Side-chain changes in a nanobody against a peptidase S24/S26A/S26B/S26C domain-containing protein

Target, from a Chlorobiota bacterium: MVPAPAGAAPPADDHVEQVLTAEELITDGTTQKVFGCRIVGDSMEGAGIVSGDTVIVRQQETAKVGDVIVVTVDGELTIKRYERIGERAYLYPDDSGYQPLEIREGMSIKILGVVVKLIRNM

Starting nanobody, numbered sequentially like the target: QVQLQESGGGLVQAGGSLRLSCAASGNVFIILAAGWYRQAPGKEREFVASINFVGDTDYADSVKGRFTISRDNAKNTVYLQMNSLKPEDTAVYYCAVDLGRSPLPIGEYEYWGQGTQVTVSS

All structures and binding outcomes here were predicted by computation, and none was measured.

Mutant 1. With F29->N + P103->N, the modelled interface improved. In CDR1, F29 had rested against target G75 and E76. Asparagine kept touching E76 and hydrogen-bonded to it and to the target's L77 backbone, suggesting that this spot suits a polar group. Binder I30 also gained contact with L77, while N103 in CDR3 only grazed the target, much as proline had. This mutant became the current lead.

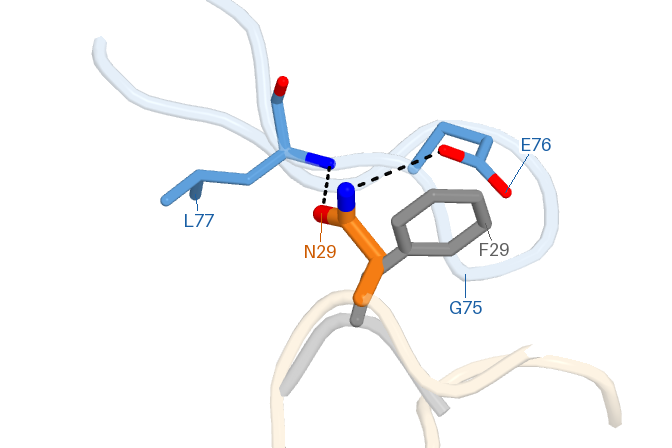
F29->N beside target G75, E76 and L77, with the old side chain gray, the new one orange and target residues blue. Dashes in these pictures mark polar contacts in a single prediction; the text counts only contacts that most of the models share.

Mutant 2. Predicted affinity was lower with I30->F + S102->N. Phenylalanine lay against target L77 as isoleucine had, and CDR3 residue 102 kept its backbone hydrogen bond to target S108. These contacts did not explain the decline, and the pair was dropped.

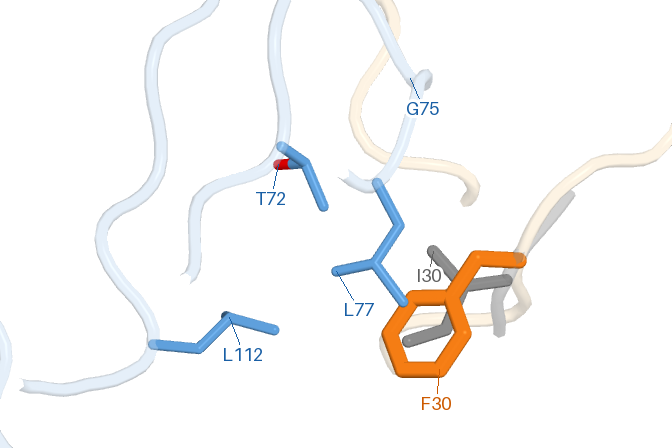
I30->F with target T72, G75, L77 and L112.

Mutant 3. G100->H + R101->Q + S102->Q was expected to reduce affinity greatly, and no reliable bound arrangement emerged. In the current lead, this CDR3 stretch made backbone hydrogen bonds to target G75 and S108, and R101 formed a salt bridge with target E76. Glutamine lacks the charge for that bridge, and histidine may have crowded the close approach that glycine allowed.

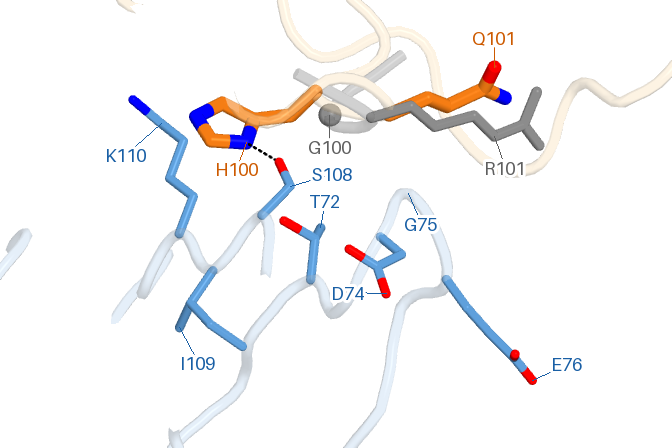
G100->H + R101->Q near target G75, E76 and S108.

Mutant 4. L32->D + R101->K was expected to be a much weaker binder, and it could not be placed confidently on the target. L32 in CDR1 had nestled against target T72, K110 and L112. Lysine preserved the charge at binder position 101, so the likelier cause was aspartate, which is costly to bury against nonpolar atoms.

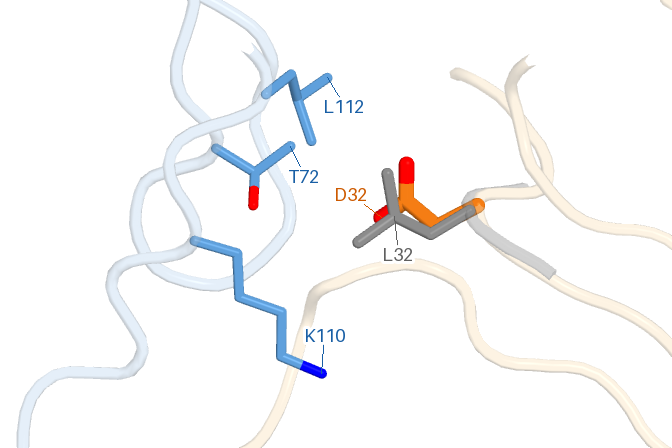
L32->D, overlaid on the earlier pose, with target T72, K110 and L112.

Mutant 5. L99->F + N103->L left predicted affinity about the same. CDR3 residue 99 only brushed target G75, whether leucine or phenylalanine. L103 settled against target G106 and S108, but the added contact brought no evident benefit, and the current lead stayed.

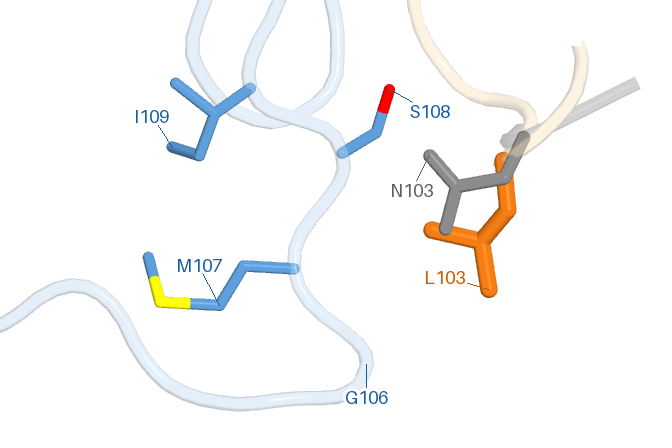
N103->L beside target G106, M107, S108 and I109.

Mutant 6. The modelled interface deteriorated sharply with F53->R + L99->I + G100->F, leaving no trustworthy pose. F53 in CDR2 had covered target F35, Q59 and L112, a largely nonpolar patch probably ill-suited to charged arginine. A ring at binder position 100 may also have obstructed the backbone bond to target G75.

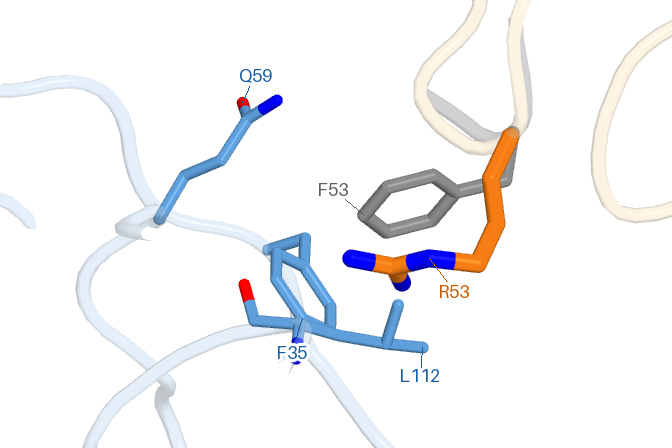
F53->R, overlaid on the earlier pose, with target F35, Q59 and L112.

Mutant 7. R101->F + S102->N + E108->G was expected to enhance affinity. F101 gave up the salt bridge to target E76, instead lying against D74 and G75 and making a backbone hydrogen bond to S108. N102 added a hydrogen bond to target K110, which binder G108 grazed where glutamate had made no lasting contact. Binder N103 now bonded to the target backbone at M107 and I109, and binder I106 reached target L112. These gains apparently outweighed the lost bridge and the lost bonds from binder N29 and G100 to target E76 and S108, respectively. All three changes entered the current lead.

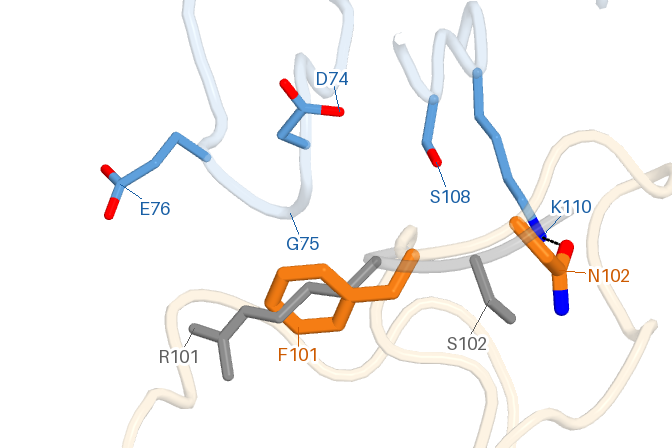
R101->F + S102->N with target D74, G75, E76, S108 and K110.

Mutant 8. Predicted affinity was far lower with N29->F + F101->R + I106->S. Phenylalanine at 29 lost the hydrogen bond to the target's L77 backbone, and arginine merely skimmed the target without recovering its salt bridge. Serine, small and polar, lost isoleucine's contacts with target E61, K110 and L112. Binder residues 102 to 104 also shed hydrogen bonds to target I109 and K110, suggesting that CDR3 had loosened, although G100 regained its bond to target S108.

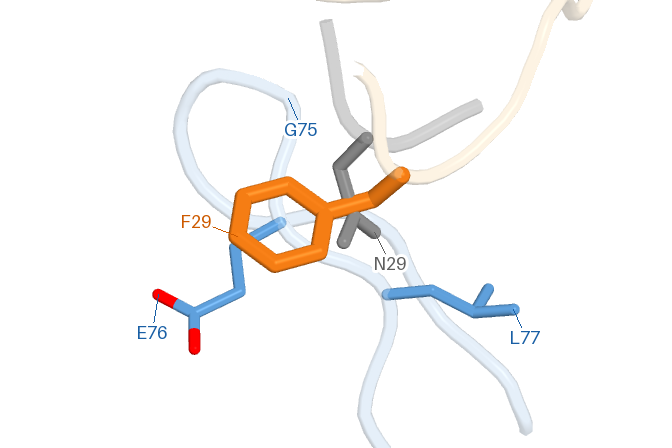
N29->F beside target G75, E76 and L77.

Mutant 9. G100->L + N103->F + I106->H was expected to be a far weaker binder, with no dependable model of the complex. Phenylalanine has no amide to reproduce N103's bonds to the target backbone, and histidine is more polar than the isoleucine that touched target L112. Leucine may also have been too bulky beside target G75. The three effects could not be separated.

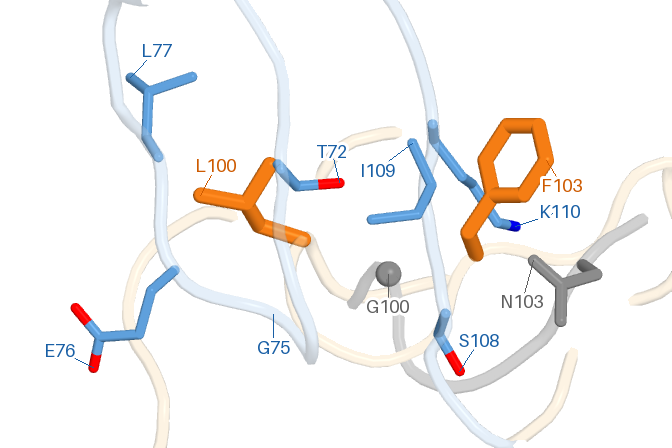
G100->L + N103->F, overlaid on the earlier pose, near target G75, S108 and I109.

Mutant 10. The modelled interface improved with I30->F + L32->I + E110->D. The larger F30 spanned target L77 and L112, while I32 kept leucine's contacts with target T72, K110 and L112. Binder residue 110 had no lasting contact in either form. In CDR3, D98 packed against target K110, and I106 and G108 gained backbone hydrogen bonds to target E61 and K110, respectively. I30->F had not reached L112 in mutant 2, so its value may depend on the surrounding residues. This mutant became the current lead.

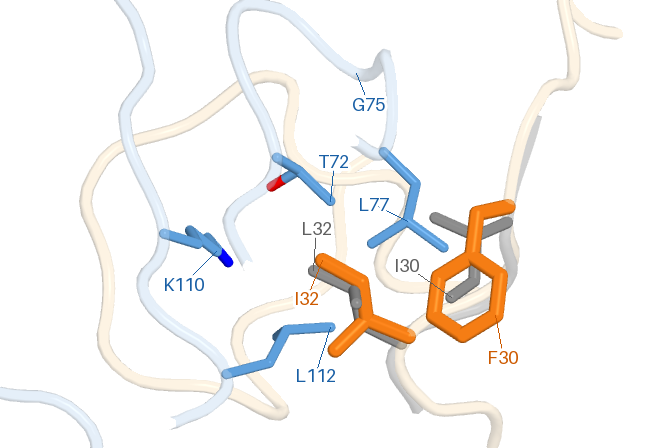
L32->I + I30->F with target T72, L77, K110 and L112.

Mutant 11. L99->M + N103->P + I106->L was expected to reduce affinity substantially. Methionine stayed peripheral, but proline, which cannot donate a hydrogen bond, lost the links to target M107 and I109. Leucine lost isoleucine's hold on target E61 and L112, hinting that shape matters there as well as nonpolar character. Binder N29 also shifted from target E76 and L77 to G75, and binder F53 left target Q59.

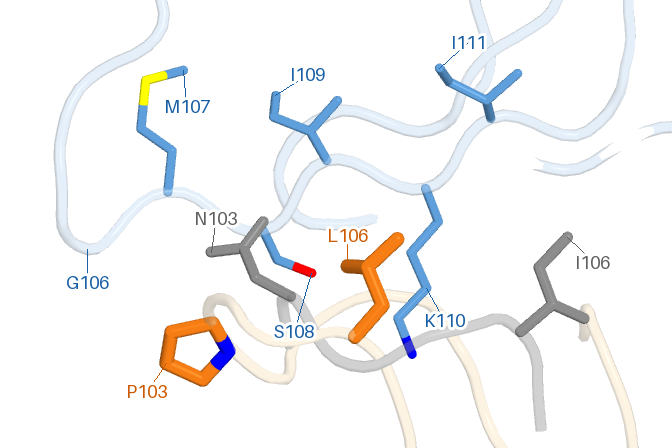
N103->P + I106->L, with the old binder overlaid on the new pose, near target M107, I109 and K110.

Mutant 12. With F30->Y + L99->N + F101->Q, predicted affinity was much lower. Tyrosine kept contact with target L77 but lost L112, perhaps because its hydroxyl fitted poorly there. Glutamine only skimmed target D74, G75 and S108, where phenylalanine had been seated, and N99 remained marginal. Binder N29 lost target E76 and L77, and binder I32 lost target T72.

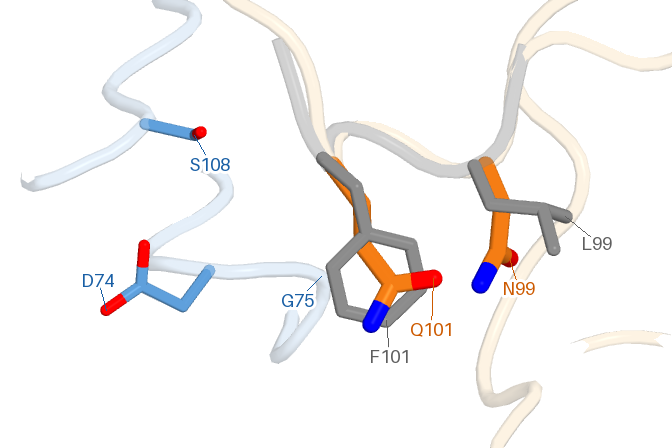
F101->Q + L99->N beside target D74, G75 and S108.

Mutant 13. V54->N + L99->G + F101->Y made the modelled interface deteriorate severely, and its pose was uncertain. V54 in CDR2 had leaned on target F35, a ring that polar asparagine may suit less well. Glycine could have made CDR3 floppier, and tyrosine added a hydroxyl to the ring that had lain on target D74 and G75. Any of these might have contributed.

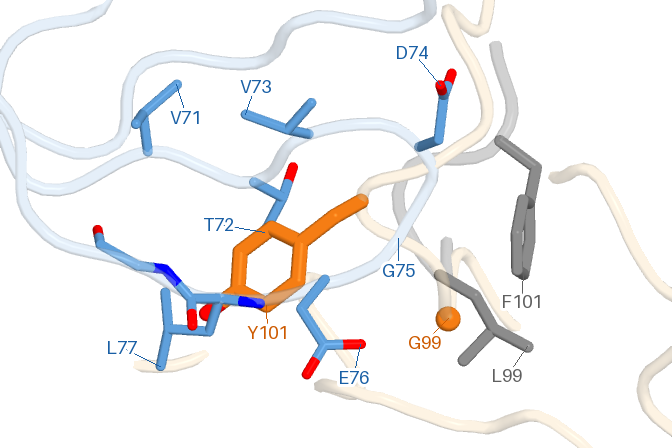
F101->Y + L99->G, overlaid on the earlier pose, near target D74, G75 and E76.

Mutant 14. F53->N + F101->L + N103->D was expected to be a much weaker binder and yielded no convincing complex. It removed the rings that had covered target F35 and the target loop at D74 and G75. Aspartate resembles asparagine in shape, but its side chain cannot donate hydrogen bonds, which the target backbone at M107 and I109 may require.

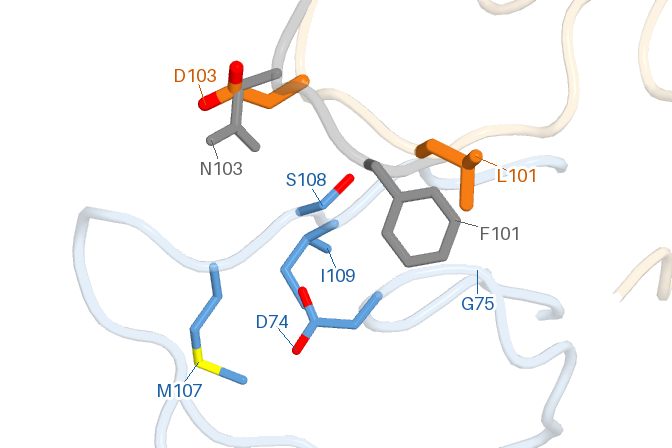
N103->D + F101->L with target D74, G75, M107 and I109.

Mutant 15. Predicted affinity fell steeply with F30->S + N52->F + N103->D, and the binding position was unresolved. Serine was probably too small to bridge target L77 and L112, while phenylalanine added bulk in CDR2 where N52 had only brushed target Q59. N103->D again accompanied a large decline, though it was never tested alone.

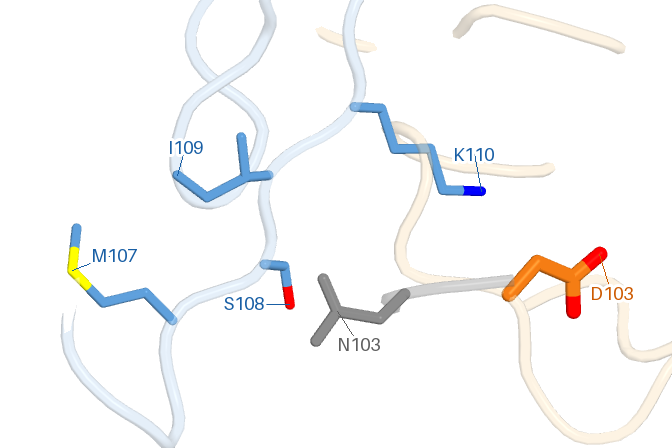
N103->D, overlaid on the earlier pose, with target M107, S108, I109 and K110.

Mutant 16. G100->W + L104->Q + I106->L was expected to reduce affinity drastically, and no credible pose was found. Tryptophan may have crowded target G75, and leucine repeated a change from mutant 11. L104 had bonded to target K110 through the backbone, so glutamine's effect was unclear. The current lead stayed.

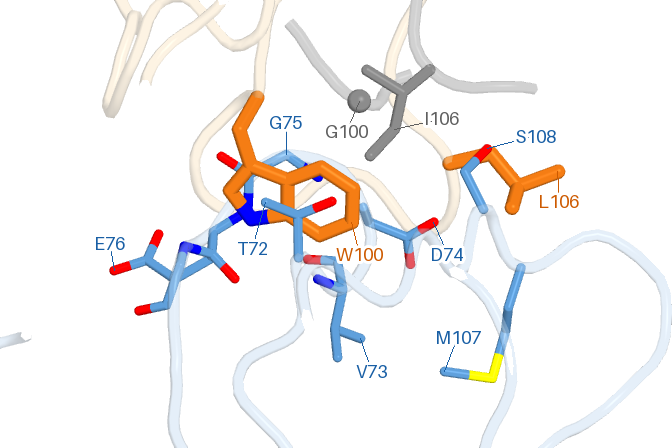
G100->W + I106->L, overlaid on the earlier pose, near target G75, E76 and S108.

The best design was mutant 10, which also carried the changes from mutants 1 and 7. Its interface was modelled with confidence, and it was expected to be a far stronger binder than the starting nanobody.

Final sequence: QVQLQESGGGLVQAGGSLRLSCAASGNVNFIIAAGWYRQAPGKEREFVASINFVGDTDYADSVKGRFTISRDNAKNTVYLQMNSLKPEDTAVYYCAVDLGFNNLPIGGYDYWGQGTQVTVSS

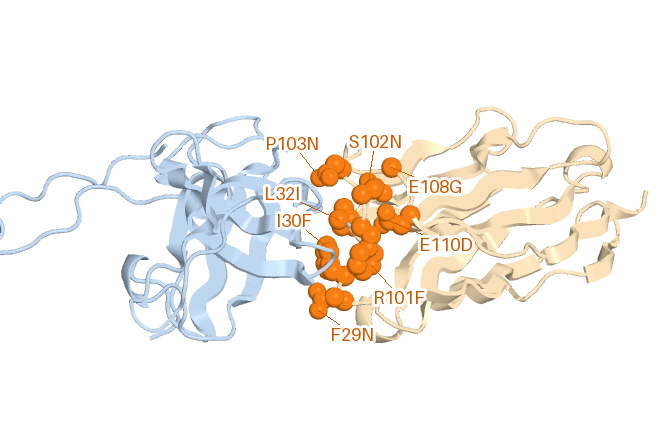
The final complex, with the target pale blue, the binder pale orange and side chains that differ from the start as orange spheres.

Against this target, the predictions favored nonpolar side chains at binder positions 30, 32, 53, 54 and 106, covering target L77, L112, F35 and their neighbors, with isoleucine preferred at 106. They also favored phenylalanine at 101 against the target's D74 and G75 loop. Asparagines at 29 and 103 suited the target backbone, while N102 joined CDR3 backbone groups in bonding to target S108 and K110. Binder D56 and D98 formed salt bridges with target K33 and K110, though neither was varied.

The predictions disfavored charged or small polar residues at the nonpolar contacts, aspartate at 103, and bulk at 100, where every mutant replacing glycine fared far worse. Because the changes always came in groups, these preferences remain inferences about the individual positions.